User: What is the target, and where does the binder sit on it?

Model: It is a bacterial VOC family protein. The site is a set of strands bearing aromatic and aliphatic side chains, bordered by polar residues and loops.

User: Here are the starting sequences.

Target: MSNDPENADERTTTNNDGVIGWHDLTVPDADGLRSFYAEVAGWSATPVSMGDYDDYVMKTADGTVVAGLCHARGSNAGLPAQWMLYIVVDDLDARLAKVSAGGGEIIDGPRSAGDGRMAVVRDPAGATFALHQAG

Starting 72-residue minibinder: QFFFYLYHLFDRLYSKFSKKEKEEAVKAMEDDDAMTEVLKKLFKDDPKEQKKLKKNPEAYRDMFKDFLRRKQ

Predicted complex (target, then binder):
Amino acid sequence: MSNDPENADERTTTNNDGVIGWHDLTVPDADGLRSFYAEVAGWSATPVSMGDYDDYVMKTADGTVVAGLCHARGSNAGLPAQWMLYIVVDDLDARLAKVSAGGGEIIDGPRSAGDGRMAVVRDPAGATFALHQAG
Amino acid sequence: QFFFYLYHLFDRLYSKFSKKEKEEAVKAMEDDDAMTEVLKKLFKDDPKEQKKLKKNPEAYRDMFKDFLRRKQ
Repeated sequence: MSNDPENADERTTTNNDGVIGWHDLTVPDADGLRSFYAEVAGWSATPVSMGDYDDYVMKTADGTVVAGLCHARGSNAGLPAQWMLYIVVDDLDARLAKVSAGGGEIIDGPRSAGDGRMAVVRDPAGATFALHQAG
Repeated sequence: QFFFYLYHLFDRLYSKFSKKEKEEAVKAMEDDDAMTEVLKKLFKDDPKEQKKLKKNPEAYRDMFKDFLRRKQ
């Protein structure tokens, strides 16, 4: 006899499904914003080489990692300056279908990201965020 | 955009460490060279992440130390 079908997805979901797993700020000039967030939030930056430019891992004085500070370059060149949340999902394709059905929009992706996949989406109110499925 | 997947990857690989390896990782939190060696062990079967670690060791150390602090 089958178990309750509407609860099956929750039981197969990882502990991370729906969790905000990361935060990025993507801007045209990330180099200049290091001093702004140092003054405003007390953050320091560890550079991450992207080849001919650096992005940054931002952290508090005690070493707590808080965010990425990233250039809007390459595939991200057209994105507006904004903070972006990464919400972890257990099935990216299924959730992207729900984005479209719910009046949202897929802006970028789905594409490979690490050993998983991601997409950038917009909700019906116009807010941009990312969905990430771990590999 | 580079880092959003790393906490999940750390969690998956760290869960496969033995008790001794986990103890070594926690002890390494105060020694950057030791921490880099722990990260090399963590990624021993992942040549793509080994290459990224080699290019950005400080960022990987910062993120893995933060991951370990969350596990404590």

How are its mutations judged?

Model: Each design is compared with the current lead, initially this starting binder. All structures and outcomes are computed by a model, and nothing is measured in a lab.

User: What does Y5→F/K55→R/M63→Y/R69→P do to the binder?

Model: Predicted affinity decreases sharply. The model cannot place this binder reliably, so any explanation is inference. M63 originally lies against target W22, V57 and V65, where tyrosine may be too bulky. Proline could also distort helix 5, where R69 hydrogen-bonds to the backbone of target G63.

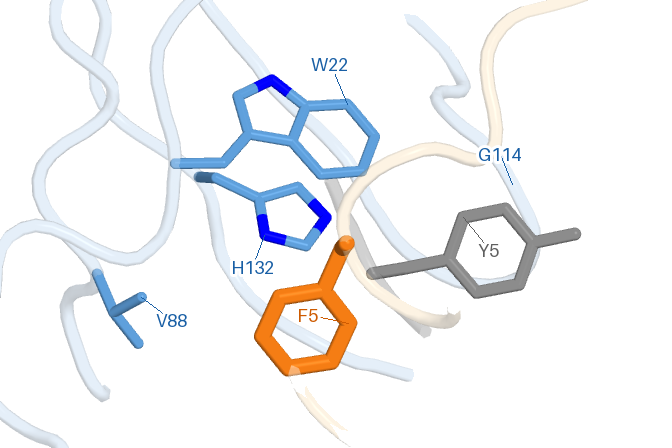
Y5→F near target W22, G114 and H132, with the old side chain gray, the new one orange and target residues blue. The close-ups each come from a single predicted structure, whose polar contacts are dashed; some don't hold up in repeat predictions, and the text doesn't count them.

User: How about F3→M/L9→N/R12→A/E58→W?

Model: That is predicted to be neutral, and the current lead stays. In helix 1, methionine keeps F3's contacts with target V48 and V57 and adds W22. Alanine gives up R12's salt bridge to target D115, suggesting that this pairing is dispensable here or compensated elsewhere.

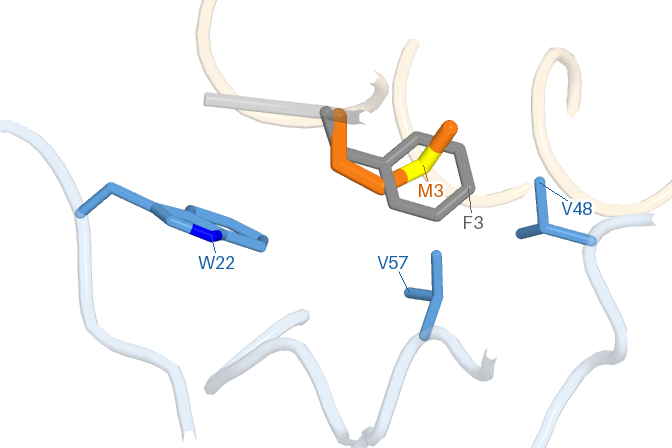
F3→M with target W22, V48 and V57.

User: And F4→S/Y5→N/M63→I/D66→F?

Model: By the model, this design is far less likely to bind. F4 nestles among target W22, Y86, A113, M118 and H132. Serine hydrogen-bonds to H132 but loses A113 and M118, while I63 retains only target V57, and the binder shifts. Reduced hydrophobic burial is a plausible cause.

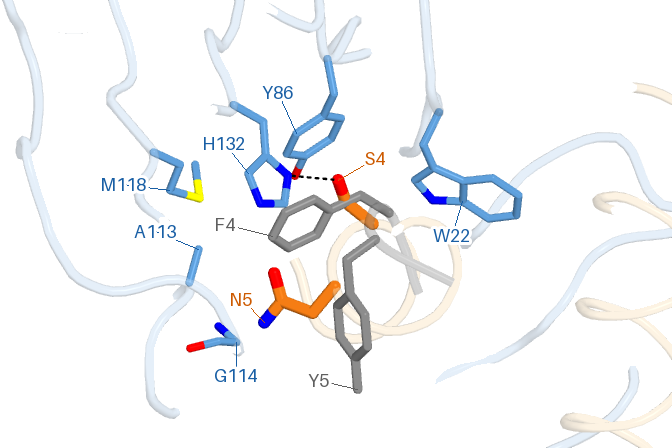
F4→S/Y5→N with target W22, Y86, A113, G114 and H132.

User: What happens with F3→M/L9→W/R12→H/D66→R?

Model: Predicted affinity decreases. R66 finds the backbone of target G21, but the binder moves, separating its Y7 from target W22 and its M63 from target V65. The salt bridge at position 12 also goes. Since F3→M appears in the neutral design too, the accompanying mutations seem likelier causes.

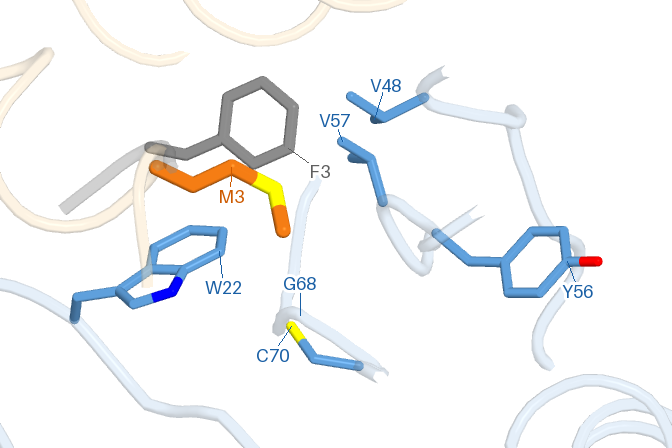
F3→M with target W22, Y56, V57 and G68.

User: What about F2→Y/F4→L/E58→W/M63→R?

Model: The combination is predicted to be strongly deleterious, and no dependable binding arrangement emerges. Arginine brings a charge to M63's hydrophobic patch, which could be costly, while leucine removes F4's ring from beside target W22 and Y86. Their effects cannot be separated.

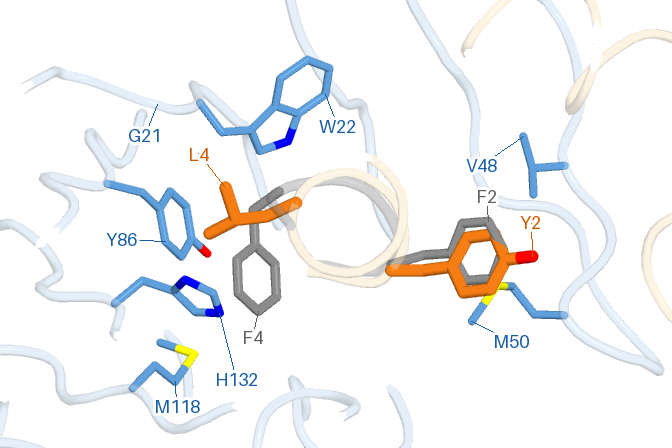
F4→L/F2→Y near target W22, V48, Y86 and H132.

User: How does F2→N/F3→Y/E58→K/D62→E fare?

Model: It is less likely to bind, by the model. E62 preserves D62's hydrogen bond to target T46 and salt bridge to target K59, though lysine at 58 puts a like charge nearby. Positions 2 and 3 both lose their hold on target V48 as the binder shifts, which may matter more.

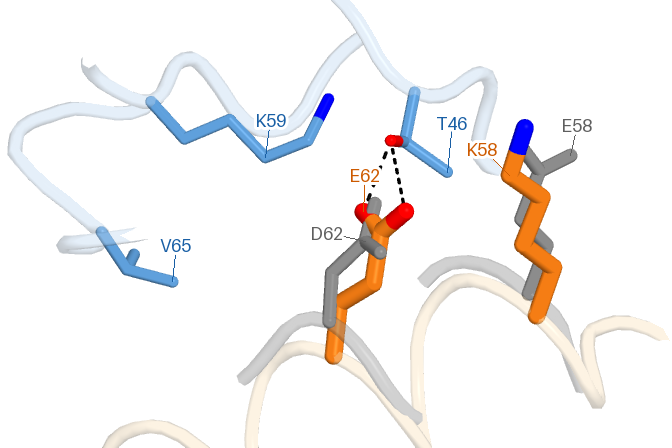
D62→E/E58→K with target T46, K59 and V65.

User: And F2→I/F3→Y/F4→L/D66→S?

Model: These mutations are predicted to be deleterious. Tyrosine again trades target V48 and V57 for W22 and V65, hinting that its hydroxyl fits poorly in the original spot. In the shifted complex, L4 misses target A113 and M118, and binder M63 loses target W22 and V65.

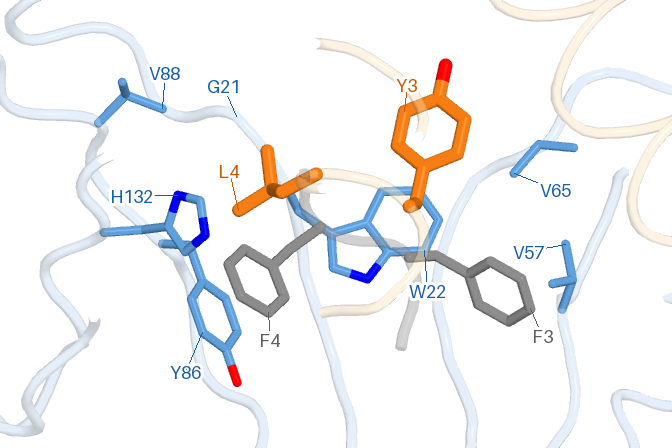
F4→L/F3→Y with target W22, V57, V65, Y86 and H132.

User: What does Q1→S/F2→Q/F4→I/D66→T do?

Model: Predicted affinity increases, making this the current lead. The binder repositions, and S1 keeps a backbone hydrogen bond to target D24 while gaining bonds to N76 and contact with Y86. Q2 exchanges phenylalanine's contact with target V48 for M50 and hydrogen bonds to D55 and N76. I4 retains F4's partners, and T66 still bonds to the backbone of target V65. Matching the site's polar edge with polar side chains probably helps, although no mutation is tested alone.

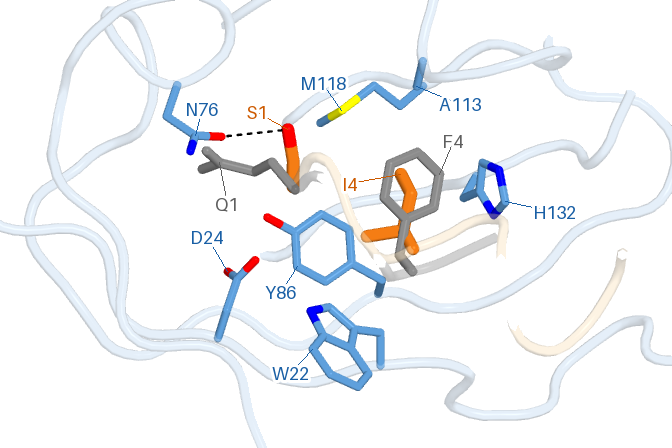
Q1→S/F4→I with target W22, D24, N76, Y86 and H132.

User: What about Y5→V/Y7→L/H8→T/F17→M?

Model: The model finds this more likely to bind, so it becomes the current lead, with the previous lead's mutations retained. V5 moves from target G114 to A113, L7 stays against W22, and T8 adds a hydrogen bond to H132 while keeping A134. Residue 17 makes no lasting target contact either way. Smaller side chains may let helix 1 seat better: the binder shifts, and its F3 gains target Y56.

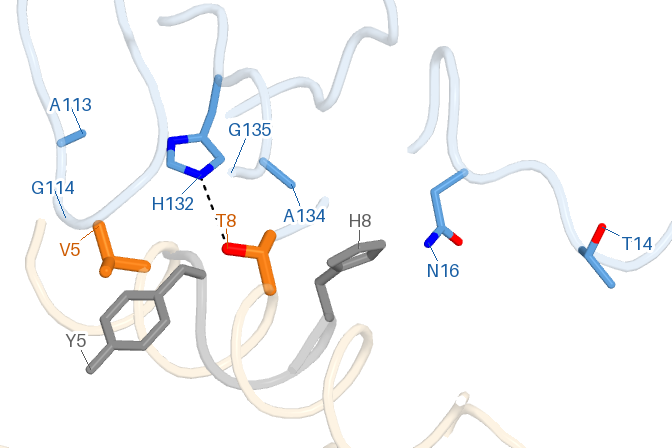
H8→T/Y5→V with target A113, G114, H132 and A134.

User: From there, how does S1→K/Q2→N/T8→I/D62→L do?

Model: Predicted affinity decreases. K1 forms a salt bridge with target D24, but the shorter N2 loses the bonds to target D55 and N76. I8 cannot hydrogen-bond to target H132, and L62 cannot pair with target K59. Those polar losses apparently outweigh the gain.

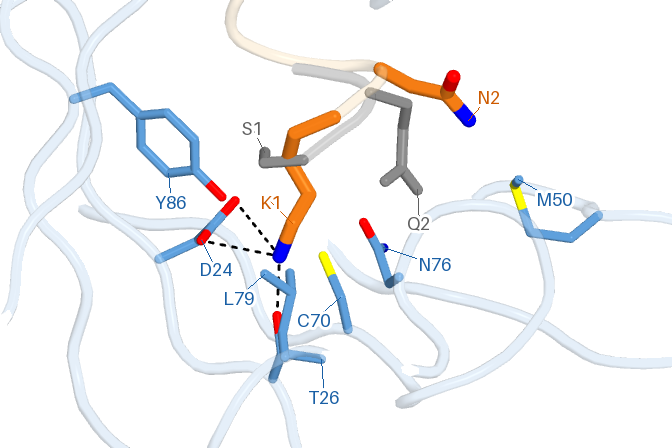
S1→K/Q2→N with target D24, T26, M50, N76 and Y86.

User: And V5→T/T8→K/N56→M/D62→E?

Model: This set is predicted to be deleterious. E62 still engages target T46 and K59, though no longer V65. K8 gives up the hydrogen bond to target H132, and M56 the one to the backbone of target S49. Both stay near the target, so mere contact seems a poor substitute for those bonds.

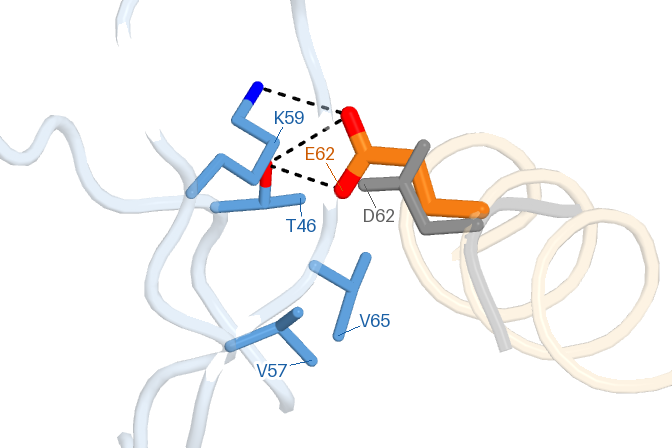
D62→E with target T46, V57, K59 and V65.

User: What happens with I4→P/T8→H/L53→F/D62→E?

Model: There is a large decrease in predicted affinity. Proline loses I4's contacts with target G21 and H132 and may disturb the start of helix 1, where Q2 lets go of target M50 and D55. H8 still bonds to target H132, but E62 loses target T46. Position 53 stays off the interface.

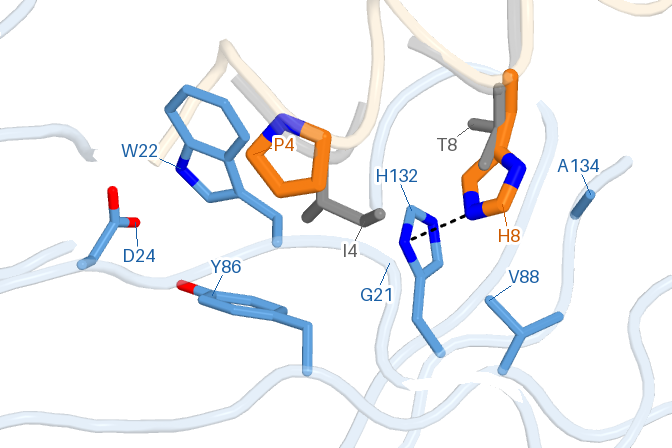
I4→P/T8→H with target G21, W22, Y86, H132 and A134.

User: How about F3→A/N56→Q/A59→G/M63→S?

Model: Binding is much less likely, by the model, which settles on no trustworthy complex. In the current lead, F3 spans target W22, V48, Y56, V57, G68 and C70, and M63 also covers W22 and V57. Shrinking both presumably empties the hydrophobic center, and glycine may loosen helix 5.

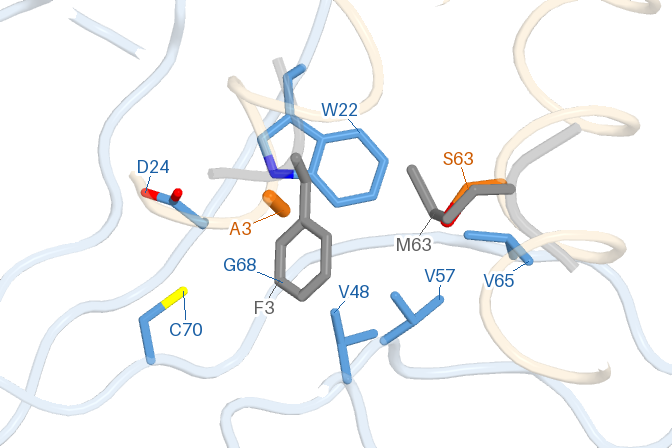
F3→A/M63→S near target W22, V48, V57 and G68.

User: What does D11→N/R12→L/N56→A/E58→Q do?

Model: It is predicted to be deleterious. Each mutation removes a polar link: D11 to target N16, R12 to target D115, N56 to the backbone of target S49, and E58 to target K59. These peripheral interactions may count collectively, even though an earlier design tolerates losing R12.

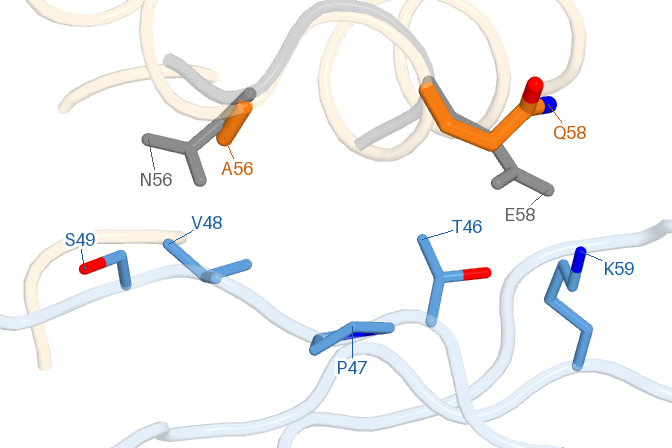
N56→A/E58→Q with target T46, V48, S49 and K59.

User: And F3→M/I4→L/D11→L/R70→M?

Model: Predicted affinity decreases. M3 lacks the ring's reach to target Y56, G68 and C70, while L4 keeps isoleucine's partners. D11's hydrogen bond to target N16 disappears, as does R70's from helix 5 to the backbone of target G21. Reduced coverage and lost bonds could both contribute.

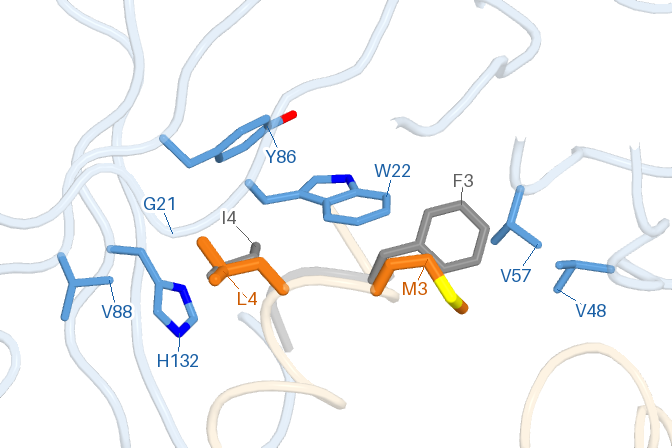
F3→M/I4→L with target G21, W22, V48, V57 and Y86.

User: How does I4→S/T8→H/N56→Q/E58→W fare?

Model: The model makes it far less likely to bind. S4 and H8 both hydrogen-bond to target H132, and Q56 keeps the bond to target S49, but W58 forfeits the salt bridge with target K59. As before, serine probably leaves too much space beside target W22 and Y86.

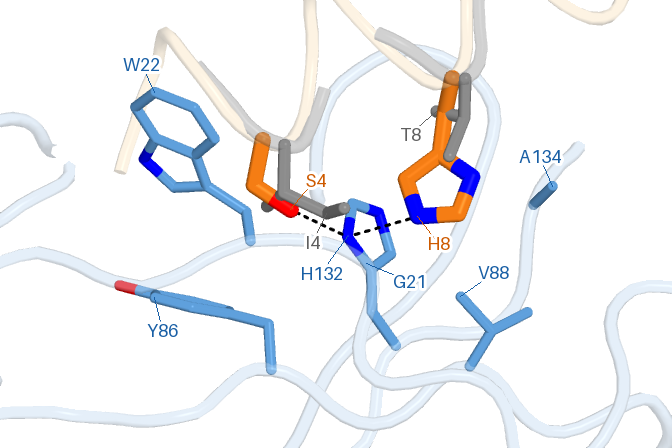
I4→S/T8→H with target W22, Y86, V88, H132 and A134.

User: What about F3→N/R12→E/E58→S/D62→Y?

Model: That is predicted to be severely deleterious, with the binder's placement left uncertain. Asparagine puts a small polar group in F3's hydrophobic seat, glutamate at 12 could repel target D115, and both acidic partners of target K59 vanish. Any of these could be responsible.

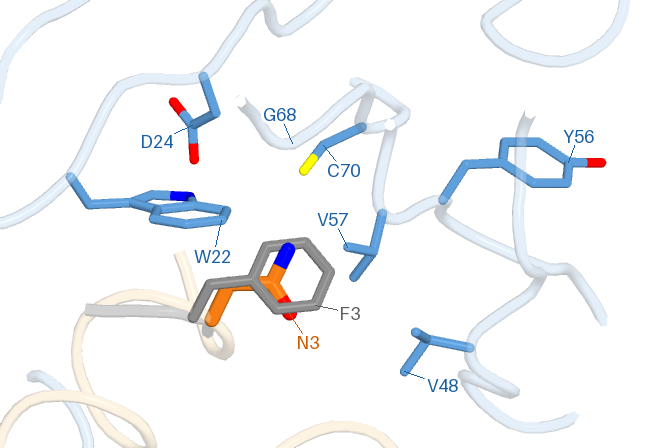
F3→N near target W22, V48, Y56, V57 and C70.

User: And Q2→M/F3→L/R12→T/R70→S?

Model: Predicted affinity decreases here. M2 still touches target M50 but drops glutamine's hydrogen bonds, and L3 reaches only target W22 and V57. Neither arginine replacement holds on to the target. Hydrophobicity alone seems insufficient to replace Q2's amide or F3's broad ring.

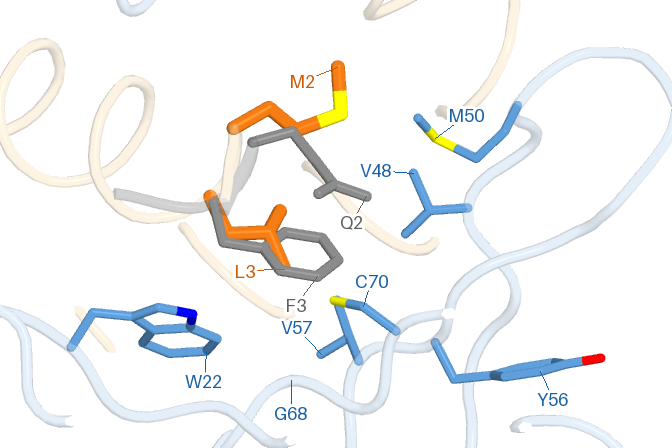
F3→L/Q2→M with target W22, V48, M50, Y56 and V57.

User: What does Q2→H/D11→S/M63→V/R70→E do?

Model: It is less likely to bind, by the model. H2 keeps target M50 and D55 but loses N76, and the shorter V63 trades target W22 for V65. The bonds from positions 11 and 70 go, along with those from binder T8 and R12. The cost may be spread across these losses.

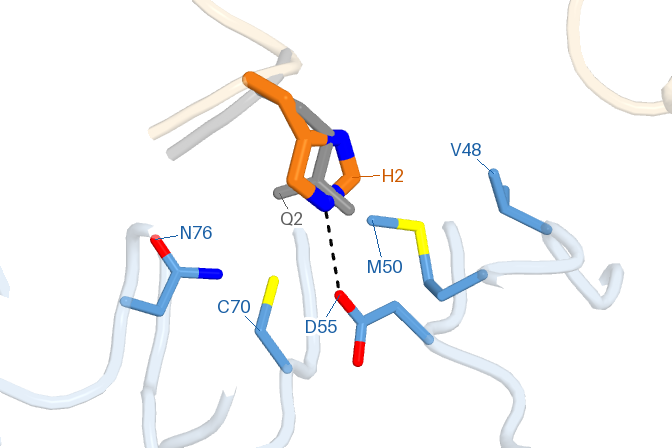
Q2→H with target M50, D55 and N76.

User: Which design comes out best overall?

Model: The current lead, which carries Q1→S/F2→Q/F4→I/Y5→V/Y7→L/H8→T/F17→M/D66→T. Its predicted affinity is higher than the starting binder's, and its interface is modelled with confidence.

Final sequence: SQFIVLLTLFDRLYSKMSKKEKEEAVKAMEDDDAMTEVLKKLFKDDPKEQKKLKKNPEAYRDMFKTFLRRKQ

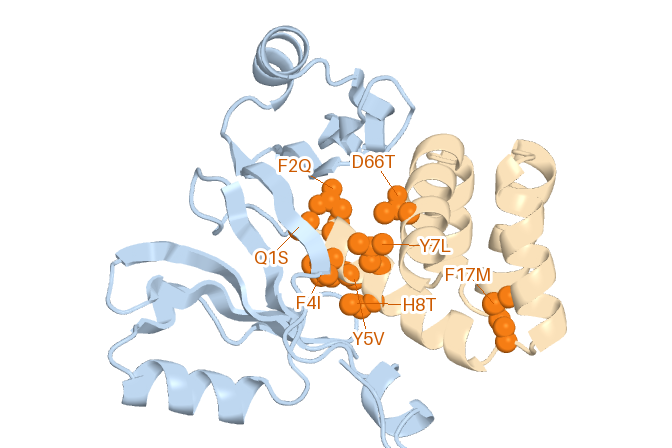
The whole final complex, with the target pale blue, the binder pale orange and side chains that differ from the start as orange spheres.

User: So what does this target want from a binder?

Model: The predictions favor a hydrophobic center around target W22, ringed by matched polar contacts. At the center, they favor phenylalanine at binder position 3 over target V48 and V57, isoleucine at 4 against target Y86 and H132, and methionine at 63, with compact valine and leucine at 5 and 7.

Around it, they favor serine at 1 and glutamine at 2 for target D24, D55 and N76, threonine at 8 for target H132, and asparagine at 56 for target S49. Acidic residues at 58 and 62 suit target K59. Binder D11, R12 and R70 add links to target N16, D115 and G21.

Because mutations always come in groups, these preferences are inferences. The predictions argue most strongly against small or polar residues at 3 and 4, proline in the contacting helices, and charged, bulky aromatic or tiny replacements at 63. They also disfavor stripping several of the surrounding polar links at once.